A minibinder for a DUF177 domain-containing protein from Flavobacteriia

The starting design is a 70-residue minibinder made of three helices, set against a DUF177 domain-containing protein from Flavobacteriia. Every structure and every change in binding described here is computed, and none of it has been measured. The sequence used for the target may be only one domain of the full protein.

Target sequence: MHKNLDIPFVGLKQGVHNFNFEISNTFFDAFPFSIVEKGSISVELSLDKKDTLMIGSYKVTGTVVSNCVTCNEQFDAPISGEMKIYYKFGDENEDDENLIVLPPEAYKIEPAQQIYELITVSLSANPRHKEGECNQEVLSLLKRYQKEANENKNKEVDPRWDKLNKLNK

Starting binder sequence: NELERRIRDFIRDLMRFLEYLVQNNKSREAVRASLEDFRERQKEIFPDEKAREVSRLVRRLVKKFLKEIQ

Modelled complex:
């Protein structure tokens, strides 16, 4: 599915090598837990090949399709993010999410998983249109319904917290 | 696919919860304590190798929001 993102490093000289990828909707099909289904994201990967380790500097910029929390309409939500991944050779475990231990015979890295994780952590928890970009007719309807709901004088308890406690089943 | 849906909901809810903690000026200790409890509960939901992937995402999300609490 995303083998085209693999980077063979055996033939690379020491030093920095730059790679660019374009991520489209089909990328996310390989990740069953993805909360992103659609997006258009540019990836820059700078791979610094050293004697005993490699350092991958990842940057993502683009958009994902999200529902605006204000008006509930779909829109292209901007995202950006960066992270560094360290690659070393060995056979030990990996308690650090930013460290990948490659077997001694490895000849390539597989950035797709790291790209997916970077996109995911770069999402806004509450995506919304820029000011003034929501449909005004929809906003007027929602404000009317919100006014009626607020007459119940609900307390400030966040229902999302209660929902998280129930995910332990 | 039921498990997959529950995992997606878990990730969304975690992100919203973390943003709530930041927006309400909760201490780093309160965040850390809540997330330890959350990590214990996720182990009961994700019994296989996919649990390691979700744990990595959780750690990345936590670190992101802890930087914002400064």
């Amino acid at each position: 599915m995303h083998k085209n993102l693999d980077i063979p490093f055996v033939g690379l000289k020491q030093g920095v090598h730059n790679f660019n990828f374009e991520i489209s909707n089909t990328f996310f099909d390989a990740f069953p837990f993805s909360i992103v289904e659609k997006g258009s994201i540019s990836v820059e990967l700078s791979l610094d090949k050293k004697d005993t380790l490699m350092i991958g500097s990842y940057k993502v910029t683009g958009t994902v399709v999200s529902n605006c929390v204000t008006c509930n309409e779909q829109f292209d939500a901007p995202i950006s993010g960066e992270m560094k991944i360290y690659y070393k050779f060995g056979d030990e475990n990996e308690d650090d999410e930013n460290l990948i231990v490659l077997p001694p015979e490895a000849y390539k890295i597989e950035p797709a998983q790291q790209i997916y994780e970077l996109i995911t952590v770069s999402l806004s928890a509450n995506p919304r249109h820029k000011e003034g970009e929501c449909n005004q007719e929809v906003l007027s309807l929602l404000k009317r319904y919100q006014k009626e709901a607020n007459e119940n004088k609900n307390k400030e308890v966040d229902p999302r917290w209660d929902k998280l406690n129930k995910l332990n089943k | 696919n039921e498990l997959e849906r529950r995992i997606r909901d878990f990730i969304r809810d975690l992100m919203r919860f973390l943003e709530y903690l930041v927006q309400n000026n909760k201490s780093r200790e309160a965040v850390r304590a809540s997330l330890e409890d959350f990590r214990e509960r996720q182990k009961e939901i994700f019994p296989d190798e996919k649990a390691r992937e979700v744990s990595r995402l959780v750690r990345r999300l936590v670190k992101k929001f802890l930087k914002e609490i400064q």

The binder sits on the target with its first and third helices, while its second helix stays off the surface. Helix 1 covers a target loop, P32 to I35, through binder residues E4, I7, R8, I11 and R12. Further along the same helix, M15 and E19 reach the target's L123, A125 and N126. Helix 3 lies over a target helix that includes E117, T120 and V121, using R56, L57, R60, L61 and K64. Its arginines and K63 also face an acidic target loop around E97. Between the helices, K50 and V54 rest on the target's F33.

Each mutant below is built on the working design, meaning the best one so far, and is compared with it. Its substitutions are carried forward only when predicted binding improves.

The first mutant combines I11G and R16M. In the starting design, I11 packs on the target's I35, while R16 only grazes A125 and N126. Predicted affinity falls by a large margin, so the working design is unchanged. The model finds no reliable placement for this mutant, which leaves no new contacts to read. Glycine has no side chain to cover I35, and that is a likely part of the loss.

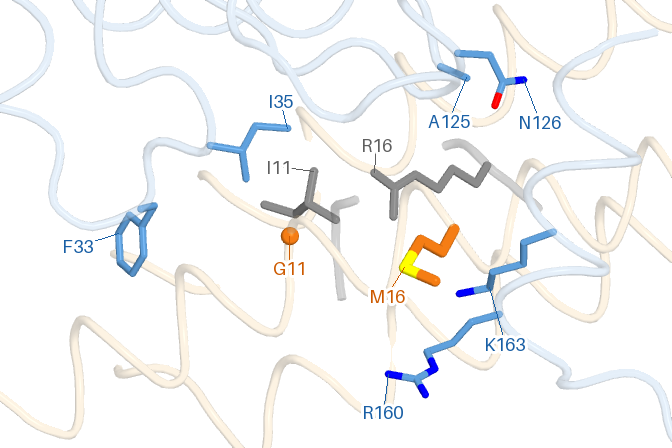
I11G and R16M on the binder near target residues F33, I35, A125 and N126, with the old side chains in gray, the new ones in orange and the target's residues in blue. These views use one predicted model apiece and draw its polar contacts as dashes; only those that persist from model to model count as bonds in the text.

The next mutant carries R8A, F10L and I45F. R8 hydrogen-bonds to the backbone of the target's P32 and packs on F33, S34 and I35; F10 and I45 have no steady contact with the target. Predicted affinity is essentially unchanged, and the substitutions are not kept. A8 still packs on F33, but the hydrogen bond is gone, and I11 loses I35. The contacts alone would suggest a loss, so they don't explain this result.

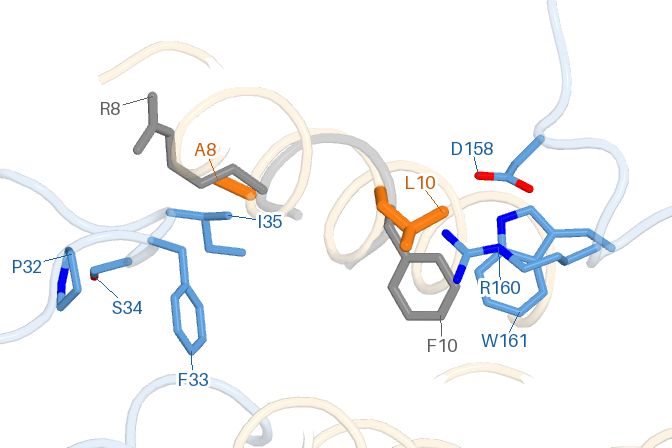
R8A and F10L on the binder, with target residues P32, F33, S34 and I35.

R8V comes together with D13M. R8 has the same contacts as before, and D13 has no steady contact with the target. This combination is predicted to diminish binding severely, and the working design stays as it is. V8 packs on F33 and I35, while K50 loses F33 and R56 no longer packs on E117. Losing R8's hydrogen bond is not a sufficient explanation, since R8A loses it too, and the separate effect of D13M is unknown.

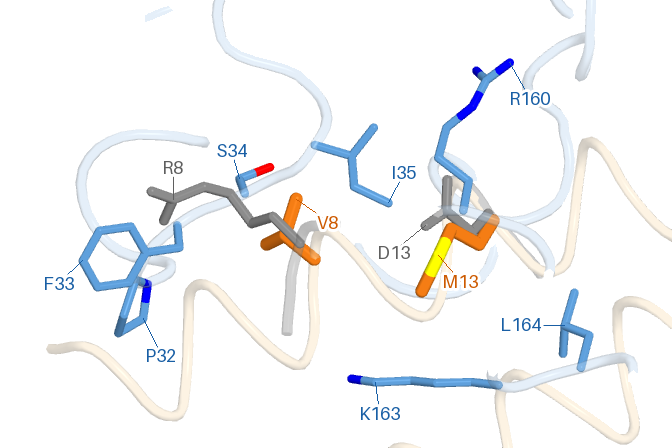
R8V and D13M on the binder, with target residues P32, F33, S34 and I35.

Another mutant joins E4W, F17H and K63E. E4 packs on the target's P32 and F33, F17 has no steady contact, and K63 packs on E97 and forms a salt bridge with it. The result is a predicted loss, and nothing is carried forward. W4 keeps F33 but not P32, and R8 loses its contacts with P32, F33 and S34. E63 now sits close to E97, and this pairing of like charges probably contributes, though the three substitutions are not separated.

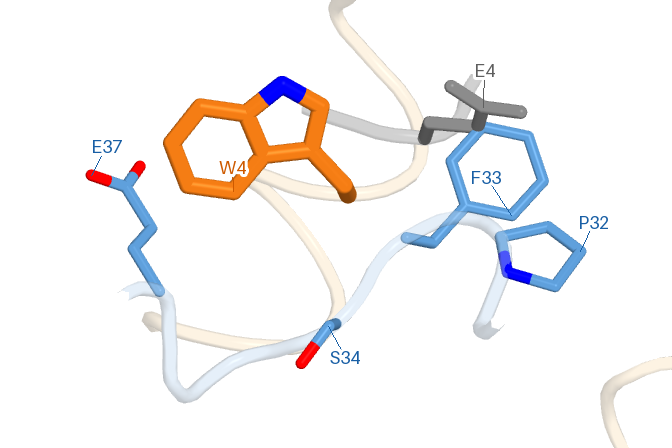
E4W on the binder, with target residues P32, F33, S34 and E37.

E19Q, Y20F and F38Q are made together. E19 packs on the target's A125 and hydrogen-bonds to N126; Y20 and F38 have no steady contact. Predicted affinity falls, and the working design holds. The binder shifts on the surface. Q19 still packs on A125 but now hydrogen-bonds to the backbone of S124. M15 trades A125 for I35, V22 gains A125 and K64 gains V121, while E4 loses F33 and R8 loses I35. The missing negative charge at position 19 may matter, but the shift blurs any single cause.

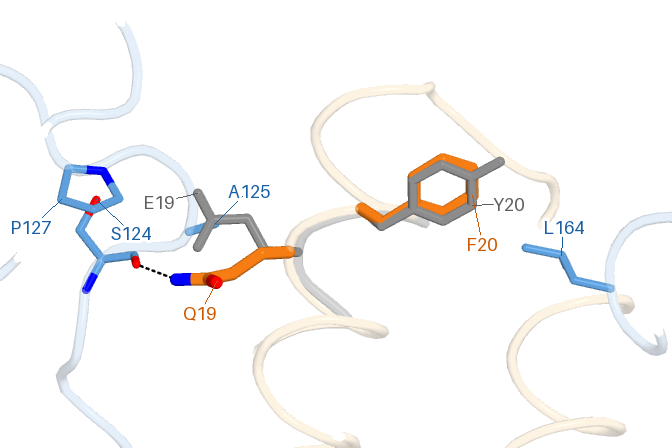
E19Q and Y20F on the binder near target residues S124 and A125, with the old binder laid onto the new pose.

E19D is paired with R52K. E19 has the contacts just described, to A125 and N126, and R52 has no steady contact with the target. This mutant is predicted to boost binding, so both substitutions enter the working design. D19 keeps the packing on A125 and the hydrogen bond to N126, with the same charge on a shorter side chain. K52 still touches nothing steadily. With the listed contacts unchanged, the source of the gain is unclear.

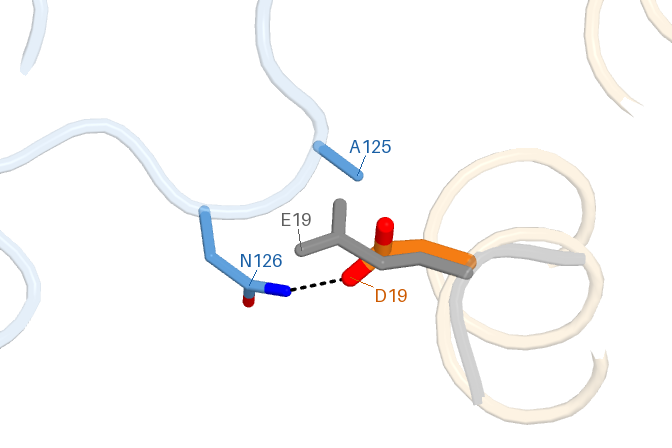
E19D on the binder, with target residues A125 and N126.

The following mutant has E4K, R12T and L57D. E4 packs on the target's P32 and F33, R12 on I35, and L57 on E117 and T120. Binding is predicted to weaken greatly, and all three substitutions are dropped. No dependable pose emerges, so the new side chains can't be placed. L57D swaps an apolar side chain for a negative one beside the acidic E117, a likely handicap, but the other two may also contribute.

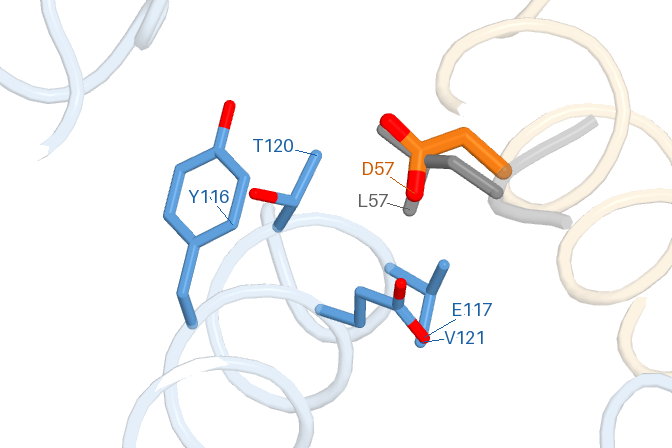
L57D on the binder, with target residues Y116, E117, T120 and V121.

I11R and R60L are tried together. I11 packs on the target's I35. R60 is far busier: it packs on M83, E97, E117 and V121, hydrogen-bonds to N98 and to the backbone of E97, and forms a salt bridge with E117. A large predicted loss follows, and the working design remains. Again the model gives no trustworthy pose. A charged side chain is probably a poor replacement for isoleucine against I35, but this mutant can't show how much of the loss belongs to R60L.

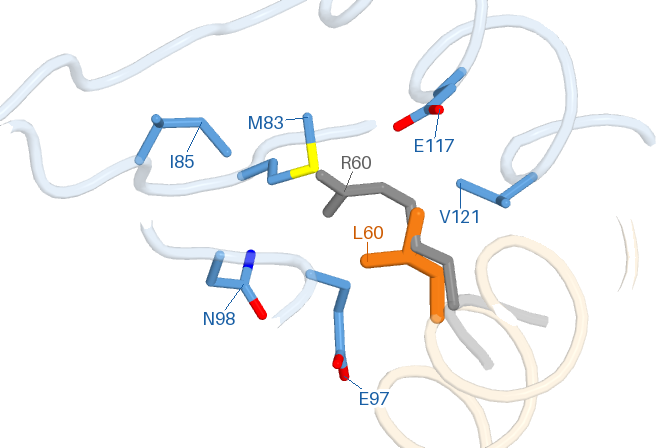
R60L on the binder, with target residues M83, E97, N98, E117 and V121.

D9N is combined with L61F. D9 has no steady contact with the target, and L61 packs on V121. Predicted affinity stays level, and neither substitution is kept. F61 packs on T120 as well as V121, while N9 remains without a steady contact. The larger aromatic ring reaches one more residue, yet the extra contact brings no predicted benefit in this combination.

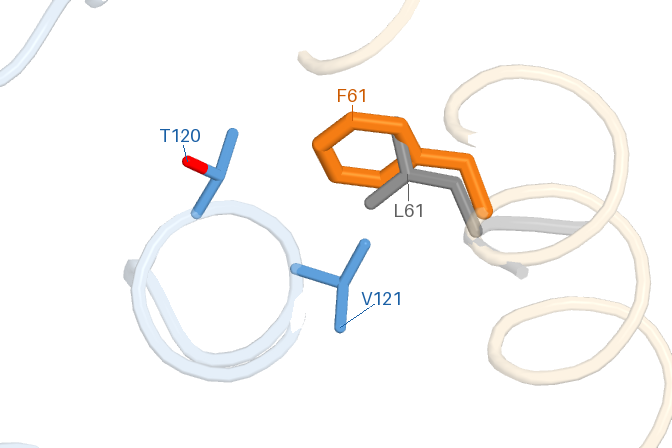
L61F on the binder, with target residues T120 and V121.

R8W and R12L form the next mutant. R8 hydrogen-bonds to the backbone of the target's P32 and packs on F33, S34 and I35, and R12 also packs on I35. Predicted affinity drops sharply, and the working design does not change. The model can't settle on a position for this binder. Without a pose, and with two neighboring parts of helix 1 altered at once, the loss can't be assigned to either substitution.

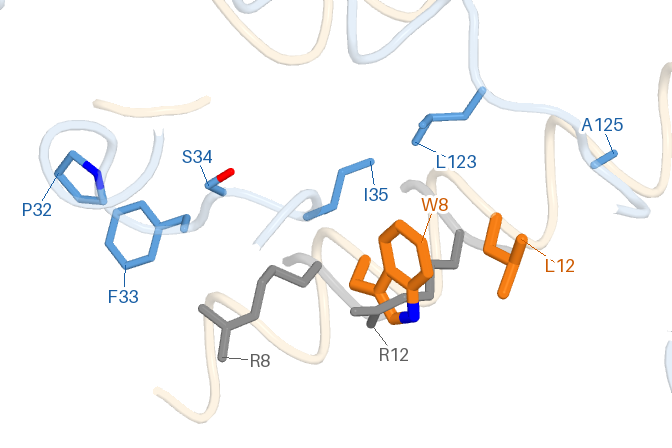
R8W and R12L on the binder, with target residues P32, F33, S34 and I35.

E4F is introduced with K50Y. E4 packs on the target's P32 and F33; K50 has no steady contact in the current working design. Together they give a predicted gain, and both are carried forward. F4 packs on the same two residues, and Y50 now packs on F33. E53 also gains packing on F33 and a hydrogen bond to Q113, while I11 moves from I35 to F33. Aromatic side chains plausibly suit the target's own aromatic F33, though the two substitutions share the credit.

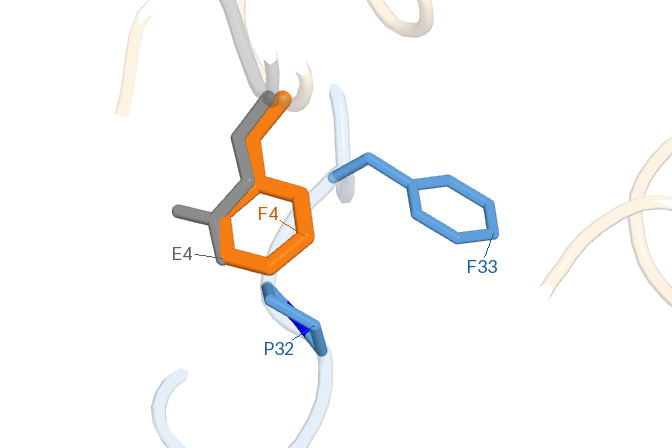
E4F on the binder, with target residues P32 and F33.

R41Q is tested alongside a second use of L61F. R41, on helix 2, packs on the target's N168 in this working design, and L61 packs on V121. The prediction shows no real difference, so both are left out. Q41 loses N168, F61 again packs on T120 and V121, and I11 regains I35. The shorter, uncharged glutamine gives up its contact without an evident net cost.

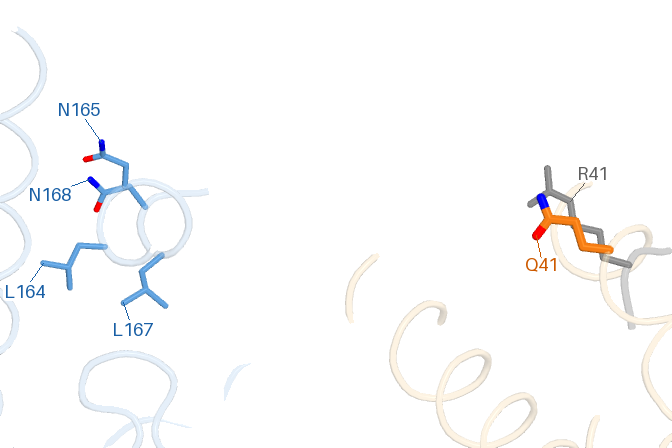
R41Q on the binder, with target residues L164, N165, L167 and N168.

R8M arrives with L61F. R8 hydrogen-bonds to the backbone of the target's P32 and packs on F33, S34 and I35, while L61 packs on V121. The pair is predicted to diminish binding, and the working design is retained. M8 packs on the same three residues but lacks the hydrogen bond, and F61 adds T120. L61F shows no predicted effect in its two earlier combinations, which points toward R8M without proving it. R8A also loses that hydrogen bond at no predicted cost, so the contacts don't settle the reason.

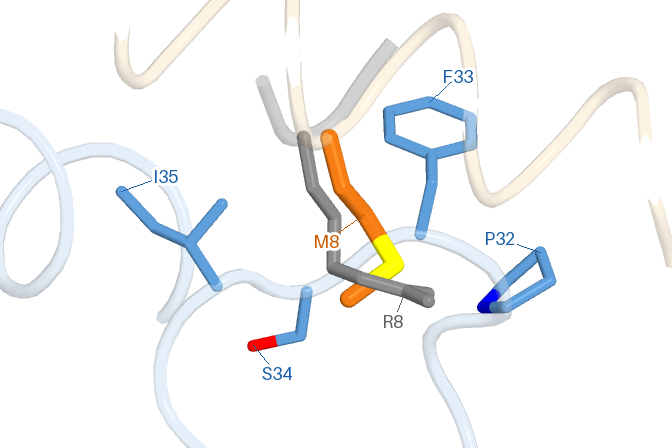
R8M on the binder, with target residues P32, F33, S34 and I35.

R59Y and R60T sit side by side on helix 3. R59 packs on the target's E97 and forms salt bridges with D95 and E97. R60 packs on M83, E97 and V121, hydrogen-bonds to N98 and to the backbone of E97, and forms a salt bridge with E117. A severe predicted loss results, and neither is kept. The pose is too uncertain to read. Removing two positive charges from an acidic region is a likely problem, although the share of each is unknown.

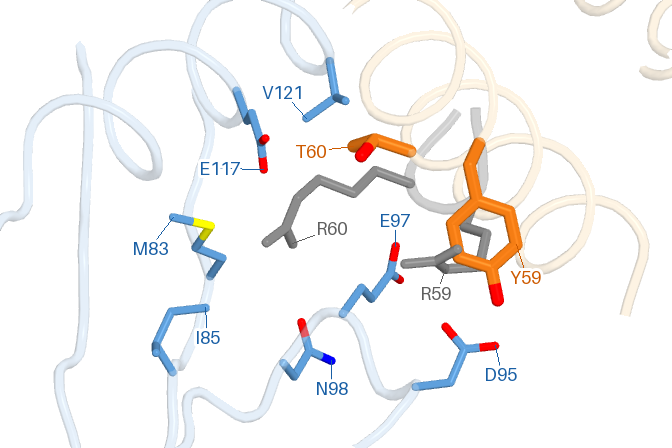
R59Y and R60T on the binder, with target residues M83, D95, E97, N98 and E117.

R12L, D37P and R60L come as a set. R12 packs on the target's I35, the binder's D37 has no steady contact, and R60 has the broad set of contacts just given. Predicted affinity rises, and all three join the working design. L12 still packs on I35. L60 packs on M83, E97 and E117 but loses the polar links, while K63 gains a hydrogen bond to N98. I11 gains I35 and K64 gains V121; R8 loses I35, and F17 loses W161 and L164. Leucine probably suits apolar neighbors such as I35 and M83, though the gain belongs to the set.

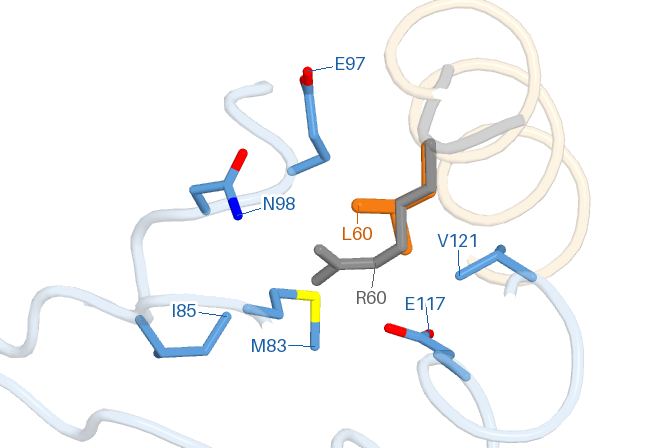
R60L on the binder, with target residues M83, E97, N98, E117 and V121.

I11L is made with R16Q. I11 now packs on the target's F33 and I35, and R16 has only marginal contact with A125. Predicted affinity holds steady, and the substitutions are not adopted. L11 keeps F33 but loses I35, Q16 has the same marginal contact, and M15 loses A125. Leucine is apolar and close to isoleucine in size, which may be why the change is tolerated.

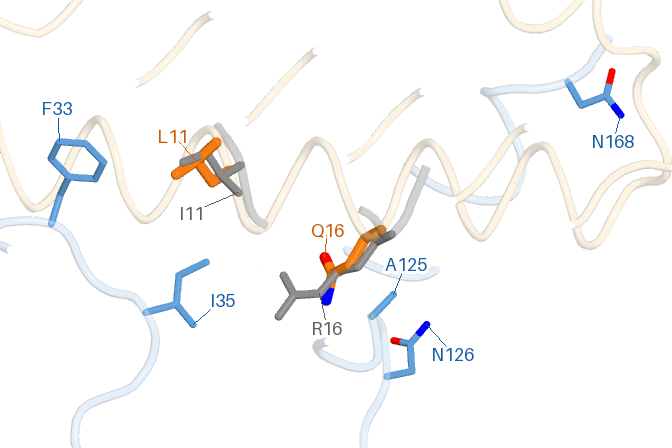
I11L and R16Q on the binder, with target residues F33, I35, A125 and N126.

F4Q is joined by R56M. F4 packs on the target's P32 and F33, and R56 packs on E117 and forms a salt bridge with it. The outcome is a large predicted loss, and the working design is kept. Q4 still packs on P32 and F33 and hydrogen-bonds to the backbone of P32. M56 packs on E97 instead. L3 gains F33, and R8 gains I35 and a salt bridge with the target's E37, but R8 loses P32 and F33, and I11 loses F33. An uncharged methionine can't replace the salt bridge to E117, a likely part of the loss.

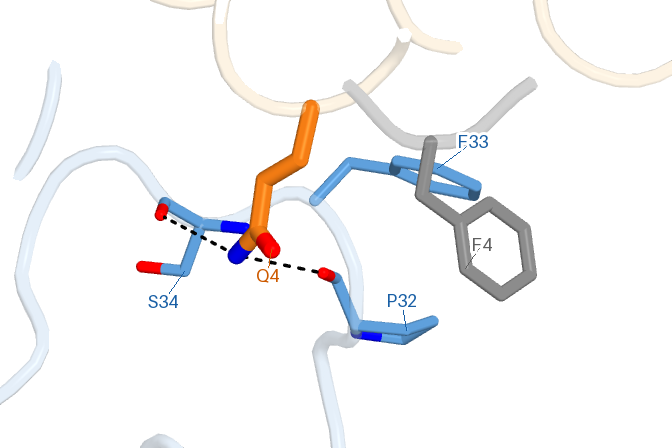
F4Q on the binder, with target residues P32, F33 and S34.

Y50V and L57Q are combined next. Y50 packs on the target's F33, and L57 packs on E117 and T120. Predicted affinity falls steeply, and both substitutions are discarded. No pose is firm enough to show new contacts. Valine lacks tyrosine's aromatic ring, and glutamine is more polar than leucine; either change could weaken packing, and the mutant doesn't separate them.

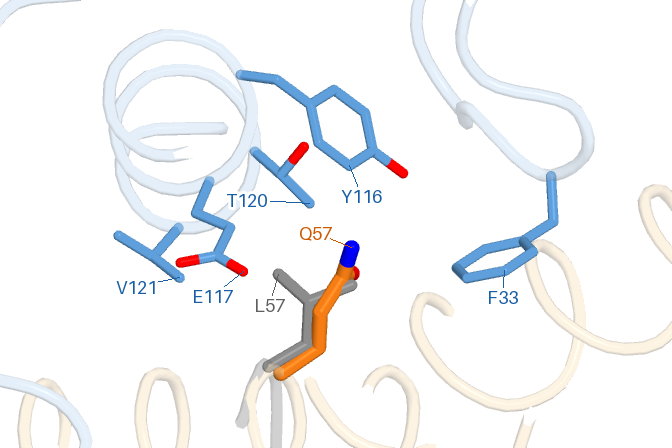
L57Q on the binder near target residues E117, T120 and V121, with the mutant laid onto the pose of the working design.

The overall best design is therefore the working design that carries E4F, R12L, E19D, D37P, K50Y, R52K and R60L. Its predicted affinity is far above that of the starting design, and the model places its interface with confidence.

Final binder sequence: NELFRRIRDFILDLMRFLDYLVQNNKSREAVRASLEPFRERQKEIFPDEYAKEVSRLVRLLVKKFLKEIQ

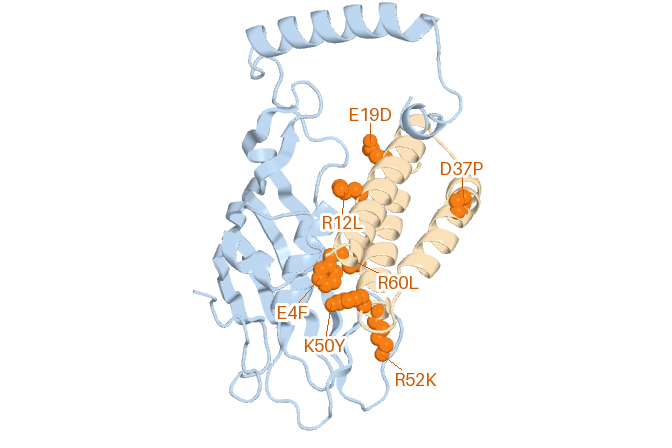
The whole final complex, with the target in pale blue, the binder in pale orange, and the side chains that differ from the start as orange spheres.

For this target, the predictions favor a binder with an apolar and aromatic patch over the loop from P32 to I35. Positions 4 and 50 do well as phenylalanine and tyrosine, both against F33, with I7 and V54 adding to the same patch. Position 11 appears to need apolar bulk: leucine holds level, while the mutants with glycine or arginine there lose heavily. Leucine at 12 belongs to a favorable set, but it also appears in a poor mutant beside R8W, so its value may depend on its partners.

Position 8 is harder to read. Arginine remains the safest choice, since the mutants with valine, tryptophan or methionine all fare worse, yet alanine appears in one that holds level. At position 19, a short acid that reaches A125 and N126 is favored over glutamine, although the companion substitutions leave some doubt.

On helix 3, the predictions favor leucine at 57, with both polar replacements appearing in heavily weakened mutants. Positive charge looks useful at 56, 59 and 63, facing E117, D95 and E97. Position 60 need not be charged: leucine works there in the best design, while threonine appears only in a poor mutant alongside R59Y. Leucine at 61 is sufficient, as phenylalanine adds contact without a predicted gain.

The main things to avoid are negative charge near E97 or E117, polar or missing side chains where the binder covers I35 and T120, and the loss of several arginines at once along the acidic loop. The roles of D37P and R52K remain open, because neither residue touches the target steadily and neither substitution is tested alone.